Biochemist: The target is a bacterial YafQ family toxin from a type II toxin-antitoxin system.

Target sequence: MKKISRTNRFKKDYKLMMKRSKAIELLDKLIIKLFNEEKLEVKYKDHQLMGIYRDSRECHVEPDWLLIYRIENDELILERTGSHSDLFE

Starting nanobody, numbered sequentially along the chain: QVQLQESGGGLVQAGGSLRLSCTTSGRTFSLYGLSWFRQAPGEEREFVGAIAWSGRYTDYADSVKGRFTISRDNAKNTFYLQMNSLKTEDTAVYYCAASRGFLLYEAEDFDYWGQGTQVTVSS

A model of the two together, with the target as the first chain:
């Protein structure tokens, strides 16, 4: 892909994961795999979201650590990251 | 702990080139991003560019894109900032900074800093 970009919400989410002492290198590794268009292993459970979010995808950094992203015009757009509680409450 | 040291600064004519080095030492296994910042007198530190510790992703400020290149020497724990087509507005103290993540672009998000190296571009 040509570029990674981040929403304002993602910027805050990313810093929150670091503040919580999450293994941020796991998220970074996944993002690099997506950027380089590598085939994701099954454990990431990468899938398209439904309904109004159908332009976005979800994958799992860990069982309760999600990355929400979309791809447009060779741009990887990072939308959200965090637990189910962080993202859906 | 982690130590960073910049080198390679100096005086250069406009249109010239310069390569800065950032040598890393200490407990670097927890670091996943290295960034270059610069600060002109009376200004805040400005993001110049970043490289993922793996070397697999780089990004640059618009003002330097196409002129500056960040790279890594796998053998020496050294990162480089190659500066080409230098302009007088590139005059600043250049810093390398490191963090636990590579998607950080603001100076306050970085834990480890070098002491800086002066780059002066004369007309």
């Amino acid at each position: 892909m040509k570029k990674i970009s981040r929403t304002n919400r993602f910027k805050k989410d990313y810093k929150l994961m670091m503040k919580r002492s999450k293994a941020i290198e796991l998220l970074d590794k996944l993002i690099i795999k997506l950027f380089n268009e590598e085939k994701l292993e099954v454990k990431y459970k990468d899938h398209q979201l439904m309904g109004i979010y159908r332009d976005s995808r979800e994958c799992h950094v860990e069982p309760d650590w999600l990355l929400i992203y979309r791809i447009e015009n060779d741009e990887l757009i990072l939308e959200r990251t965090g637990s189910h509680s962080d993202l859906f409450e | 702990q982690v130590q960073l040291q910049e080198s390679g600064g100096g005086l250069v004519q406009a249109g010239g080139s310069l390569r800065l080095s950032c040598t890393t030492s200490g407990r670097t296994f927890s670091l996943y991003g290295l960034s270059w910042f610069r600060q002109a007198p009376g200004e805040e530190r400005e993001f110049v560019g970043a490289i993922a510790w793996s070397g697999r992703y780089t990004d640059y400020a618009d003002s330097v894109k196409g002129r500056f290149t960040i790279s890594r020497d796998n053998a020496k724990n050294t990162f480089y900032l190659q500066m080409n087509s230098l302009k007088t507005e590139d005059t600043a103290v250049y810093y390398c900074a490191a963090s636990r993540g590579f998607l950080l672009y603001e100076a306050e998000d970085f834990d480890y800093w070098g002491q800086g190296t002066q780059v002066t571009v004369s007309s």

Structural biologist: All structures and binding effects here are computed predictions, not experimental measurements.

Biochemist: What does the nanobody mutation Asp109 to Trp do?

Structural biologist: Asp109, in CDR3, packs against target Lys15 and forms a salt bridge with it. The mutation is computed to be favorable and enters the parent sequence. Trp lies against target Lys15 and Lys19, so broader packing may outweigh the lost charge pair.

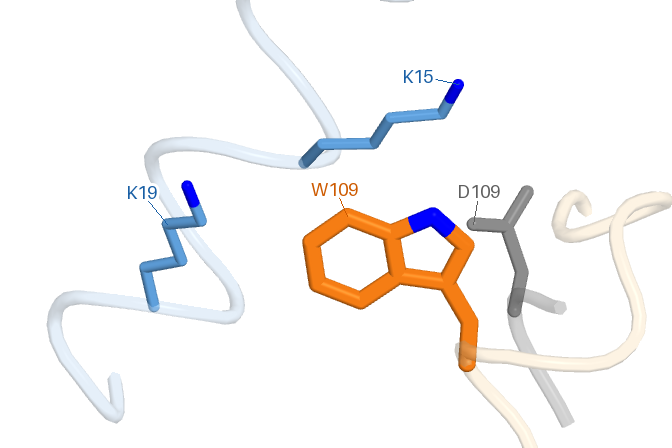
Asp109 to Trp beside Lys15 and Lys19, with the old side chain gray, the new one orange and target residues blue. The close-ups each come from a single predicted structure, whose polar contacts are dashed; the description keeps to bonds found in a majority of the models.

Biochemist: And Phe102 to Leu, also in CDR3?

Structural biologist: Phe102 rests on target Asp28 and Ile32, with a backbone hydrogen bond to Asp28. The modelled interaction gets weaker, so Phe stays. Leu keeps those contacts and adds a backbone bond to target Tyr14, leaving the decline unexplained.

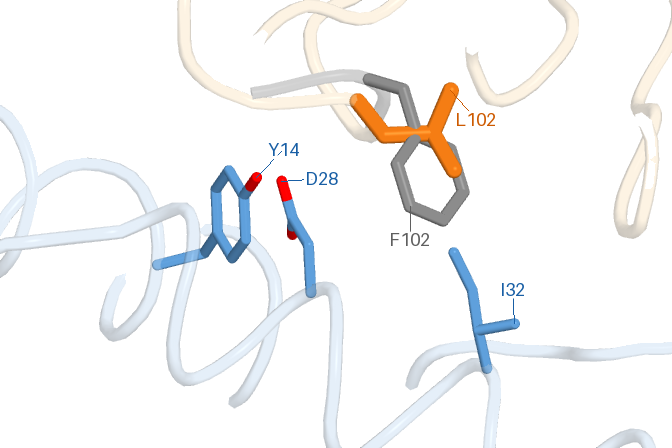
Phe102 to Leu, with target Tyr14, Asp28 and Ile32.

Biochemist: What about Arg56 to Trp with Phe102 to Ile?

Structural biologist: Arg56, in CDR2, touches target Ile32 and Asn36 and pairs with Glu38; Phe102 meets target Asp28 and Ile32. This design is computed to be strongly unfavorable and is dropped. It has no reliable pose, and neither mutation can be blamed individually.

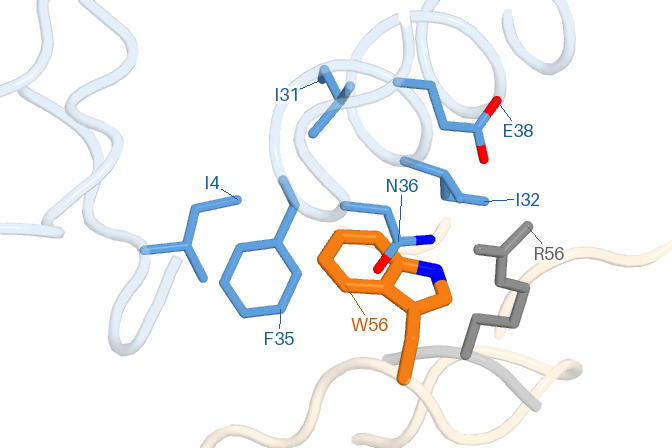
Arg56 to Trp, with target residues including Ile32, Asn36 and Glu38.

Biochemist: Suppose we combine Arg56 to Gly, Ser99 to Ala and Glu106 to Lys?

Structural biologist: Arg56 bridges to target Glu38 and Glu106 to target Lys15, while Ser99 has no consistent partner. The modelled interaction gets much weaker, and the parent sequence stands. The binder cannot be placed confidently, though removing both charge pairs is a plausible cause.

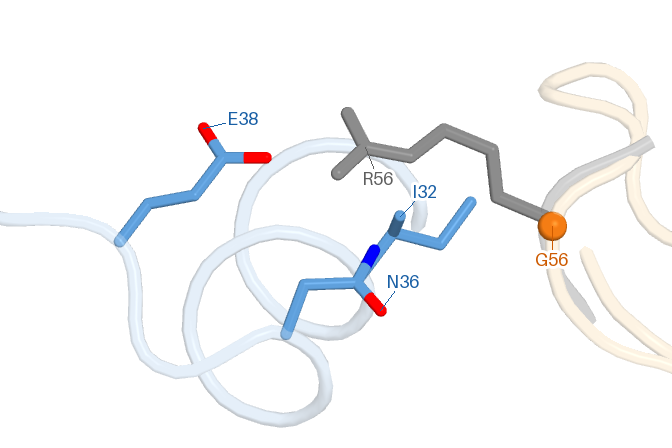
Arg56 to Gly, laid onto the earlier design's pose, with target Ile32, Asn36 and Glu38.

Biochemist: How about Tyr57 to Met, Tyr105 to Leu and Trp109 to Asp?

Structural biologist: Tyr57 in CDR2 sits on target Ile4 and Phe35, Tyr105 in CDR3 on target Arg6, and Trp109 on target Lys15 and Lys19. Together the mutations are computed to be favorable, and all carry forward. Met57 additionally reaches target Ile32, which binder Phe102 releases; Leu105 keeps its predecessor's contact, and Asp109 restores the salt bridge. Binder Asp59 gains a bridge to target Arg6, while Arg56 and Leu103 gain backbone hydrogen bonds to target Asn36 and Tyr14, respectively. Flexible Met may suit its hydrophobic patch, but this design cannot assign credit.

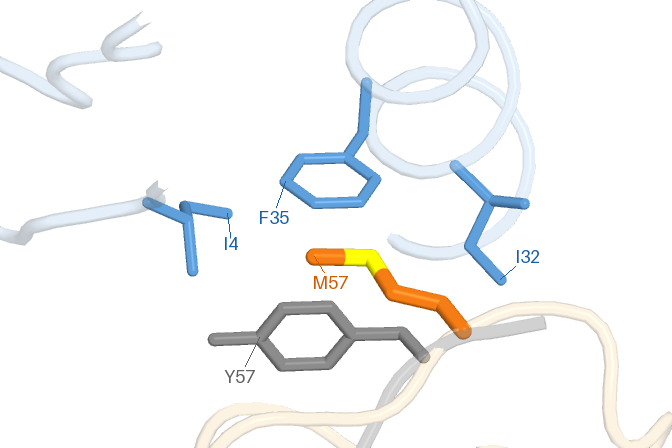
Tyr57 to Met, with target Ile4, Ile32 and Phe35.

Biochemist: What happens with Arg100 to Ile?

Structural biologist: Arg100, in CDR3, only grazes target Met18, Ile24 and Asp28. The modelled interaction gets far weaker, so Arg remains. No dependable pose emerges, and such light contacts do not explain the loss.

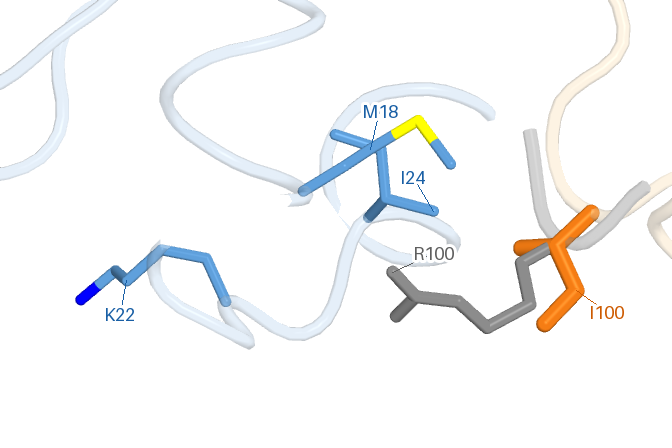
Arg100 to Ile, with target Met18, Lys22 and Ile24.

Biochemist: And Tyr32 to Gln, in CDR1?

Structural biologist: Tyr32 leans against target Glu25. With Gln the modelled interaction gets stronger, giving a new parent sequence. The contact is unchanged; perhaps a smaller polar side chain sits more comfortably beside this charged helix residue.

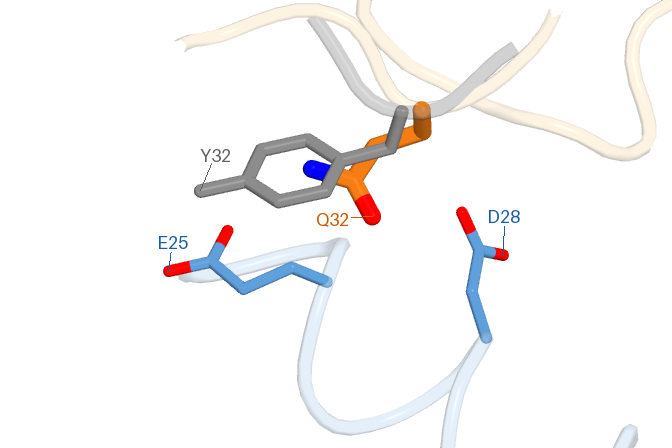
Tyr32 to Gln, with target Glu25 and Asp28.

Biochemist: What of Ser54 to Asp with Leu103 to Phe?

Structural biologist: Ser54, in CDR2, makes no lasting contact. Leu103, in CDR3, packs among target Arg6, Phe10, Tyr14, Ile31 and Leu78, with backbone hydrogen bonds to Arg6 and Tyr14. The pair is computed to be favorable, and both are kept. Asp54 also lacks a partner. Phe103 retains the bonds and trades target Phe10 and Leu78 for Ile4, Asp28 and Ile32, suggesting the ring better fills the space between strand and helices.

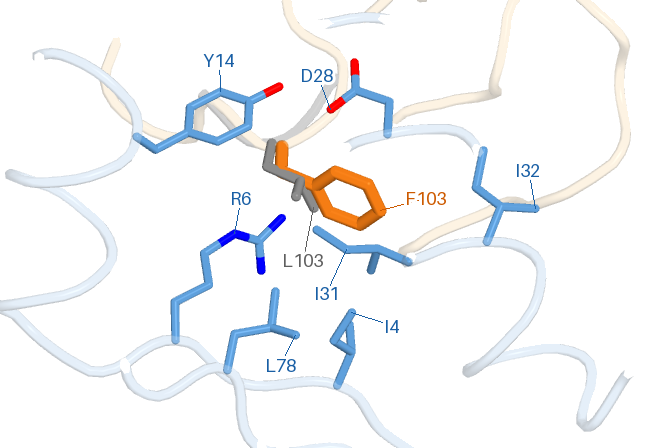
Leu103 to Phe, with target Ile4, Arg6, Tyr14, Asp28, Ile31, Ile32 and Leu78.

Biochemist: What does Met57 to Tyr do alone?

Structural biologist: Met57 contacts target Ile4, Ile32 and Phe35. The reversal is computed to be strongly unfavorable, so Met stays. Tyr touches the same residues, but binder Lys65 loses its hydrogen bond to the backbone of target Lys2, and binder Glu106 its bridge to target Lys15. The rigid ring may shift how the nanobody sits.

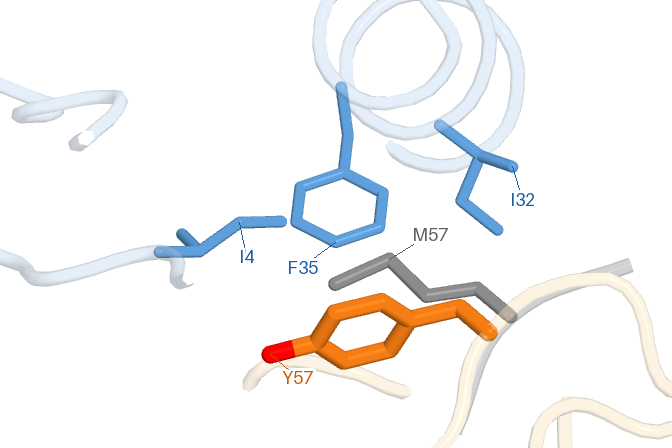
Met57 to Tyr, with target Ile4, Ile32 and Phe35.

Biochemist: And Phe103 to Leu?

Structural biologist: Phe103 spans target Ile4, Arg6, Tyr14, Asp28, Ile31 and Ile32. The modelled interaction gets weaker, and Phe is retained. Leu preserves the backbone bonds and regains target Phe10, but gives up Ile4, Asp28 and Ile32. With binder Asp54 unchanged, this supports a benefit from the ring itself.

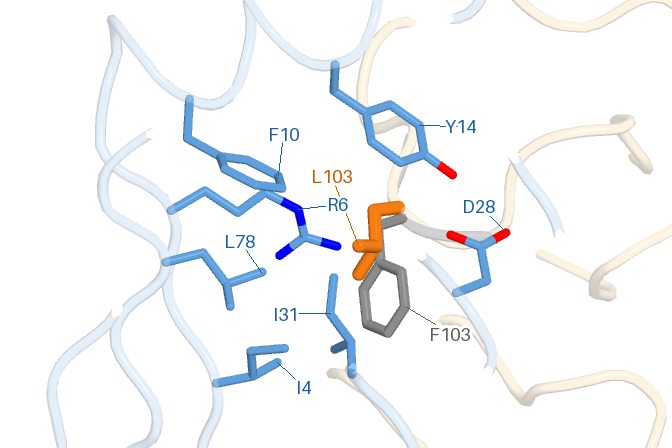
Phe103 to Leu, with target Ile4, Arg6, Phe10, Tyr14, Asp28, Ile31 and Leu78.

Biochemist: How do Arg56 to Tyr, Glu106 to Lys and Glu108 to Asp fare?

Structural biologist: Arg56 engages target Ile32, Asn36 and Glu38, near the like-charged Lys33. Glu106 pairs with target Lys15, which binder Glu108 merely brushes. Computed to be highly unfavorable, the design is discarded. Tyr56 and Asp108 hold no stable contacts, and Lys106 scarcely reaches target Lys15. The lost salt bridges probably matter, though their effects cannot be separated.

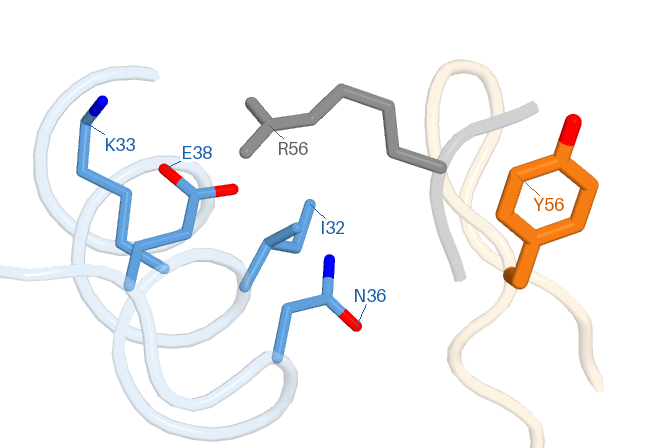
Arg56 to Tyr, with target Ile32, Lys33, Asn36 and Glu38.

Biochemist: What about Leu104 to Tyr?

Structural biologist: Leu104, in CDR3, lies on the target helix at Tyr14 and Met18. The modelled interaction gets much weaker, so Leu remains. Tyr keeps both partners, but the framework bond from binder Lys65 to target Lys2 disappears. The site may poorly accommodate a larger, more polar side chain.

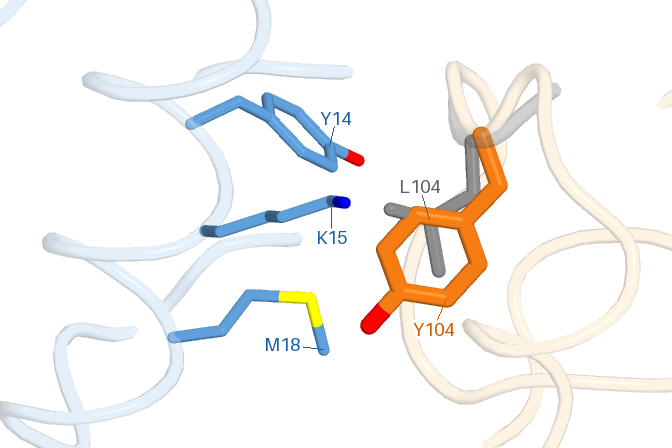
Leu104 to Tyr, with target Tyr14, Lys15 and Met18.

Biochemist: And Arg100 to Ser with Leu105 to Asp?

Structural biologist: Arg100 skims target Met18, Ile24 and Asp28, while Leu105 rests against target Arg6. The combination is computed to be unfavorable and is not kept. Ser100 skims the same residues, and Asp105 forms salt bridges with target Arg6 and Lys11. These may not repay the lost packing, or removing Arg100 may be the cost.

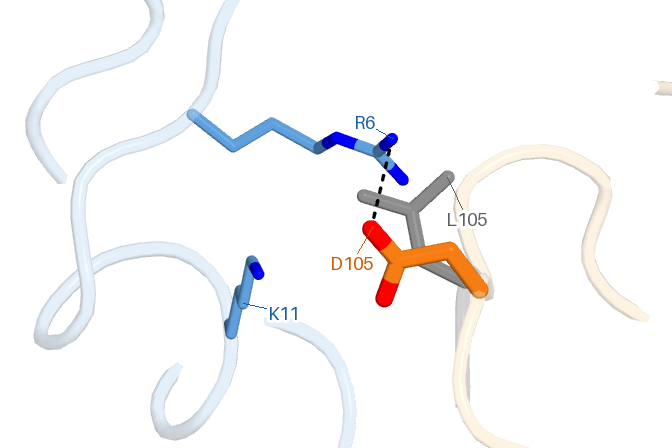
Leu105 to Asp, with target Arg6 and Lys11.

Biochemist: What does Asp109 to Phe give?

Structural biologist: Asp109 packs and pairs with target Lys15. Here the modelled interaction gets far weaker, and Asp stays. Phe covers target Lys15 and Lys19 without a salt bridge, just as Trp did, so these contacts do not explain the opposite outcomes. The different ring or the changed parent sequence could matter.

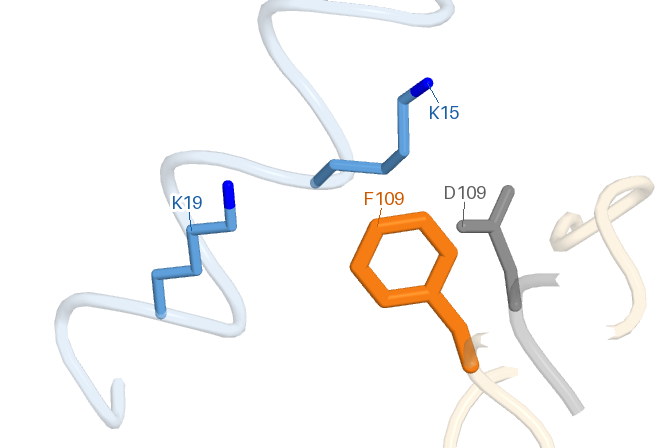
Asp109 to Phe, with target Lys15 and Lys19.

Biochemist: Suppose Met57 to Tyr comes with Leu105 to Tyr?

Structural biologist: Met57 covers target Ile4, Ile32 and Phe35, and Leu105 meets target Arg6. This is computed to be strongly unfavorable, leaving the parent sequence unchanged. There is no trustworthy pose to inspect, but the result agrees with that for Tyr57 alone.

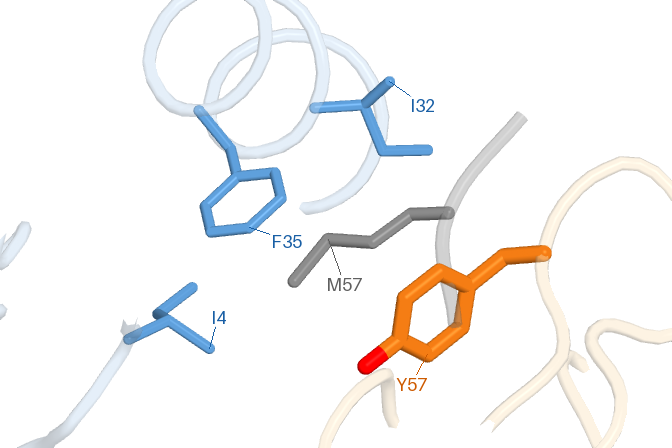
Met57 to Tyr, with target Ile4, Ile32 and Phe35.

Biochemist: How about Gln32 to Gly with Met57 to Ile?

Structural biologist: Gln32 touches target Glu25, and Met57 that same hydrophobic patch. The modelled interaction gets weaker, so neither is adopted. Gly32 loses its contact; Ile57 keeps the patch, but binder Phe103 slips off target Ile32. Either the missing side chain or the branched shape of Ile could be responsible.

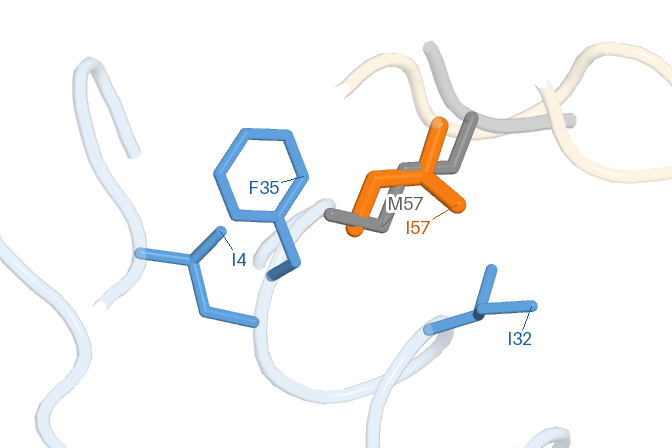
Met57 to Ile, with target Ile4, Ile32 and Phe35.

Biochemist: And Leu104 to Ser?

Structural biologist: Leu104 packs against target Tyr14 and Met18. The mutation is computed to be unfavorable and is set aside. Ser hardly reaches either residue. Binder Arg100 gains a hydrogen bond to the backbone of target Met18, and binder Glu108 replaces Asp109 in bridging to target Lys15, apparently without making up for the lost hydrophobic packing.

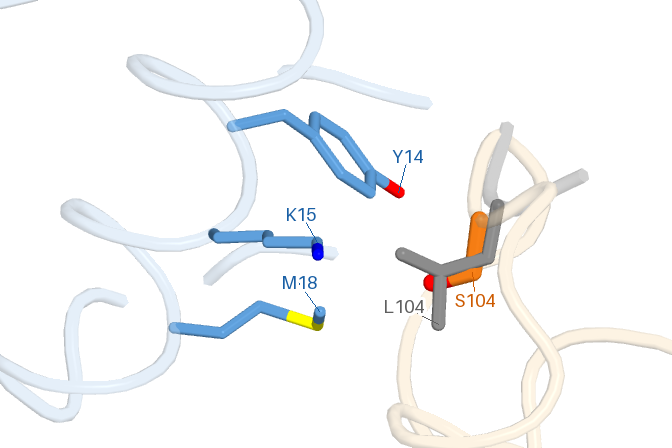
Leu104 to Ser, with target Tyr14, Lys15 and Met18.

Biochemist: Which design is best overall?

Structural biologist: The one carrying Tyr32 to Gln, Ser54 to Asp, Tyr57 to Met, Leu103 to Phe and Tyr105 to Leu. Its modelled interaction is much stronger than the starting nanobody's, and its interface is confidently predicted.

Its sequence: QVQLQESGGGLVQAGGSLRLSCTTSGRTFSLQGLSWFRQAPGEEREFVGAIAWDGRMTDYADSVKGRFTISRDNAKNTFYLQMNSLKTEDTAVYYCAASRGFFLLEAEDFDYWGQGTQVTVSS

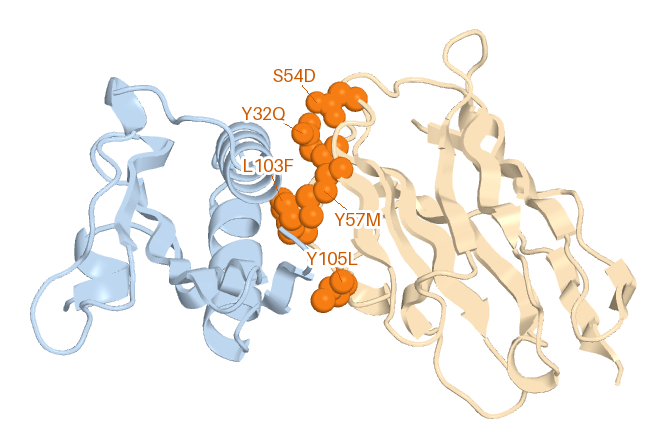
The whole final complex, with the target pale blue, the binder pale orange and side chains that differ from the start as orange spheres.

Biochemist: So what does this target want from a binder?

Structural biologist: The predictions favor a well-fitted hydrophobic center: flexible Met57 on target Ile4, Ile32 and Phe35, aromatic Phe103 between the target's strand and helices, and medium-sized Leu104 on target Tyr14 and Met18. They prefer Phe to Leu at binder positions 102 and 103, which together make backbone hydrogen bonds to target Arg6, Tyr14 and Asp28.

Around that center, they favor polar Gln32 beside target Glu25, and designs with complementary charges: binder Arg56 with target Glu38, binder Asp59 with target Arg6, and binder Glu106 and Asp109 with target Lys15. The separate value of binder Asp54 and Leu105 remains unknown.

They argue against Tyr at binder position 57, Tyr or Ser at 104, and replacing Arg56 or the lightly contacting Arg100. At 109, Trp helps in the starting sequence, but in the best design the predictions clearly favor Asp over Phe.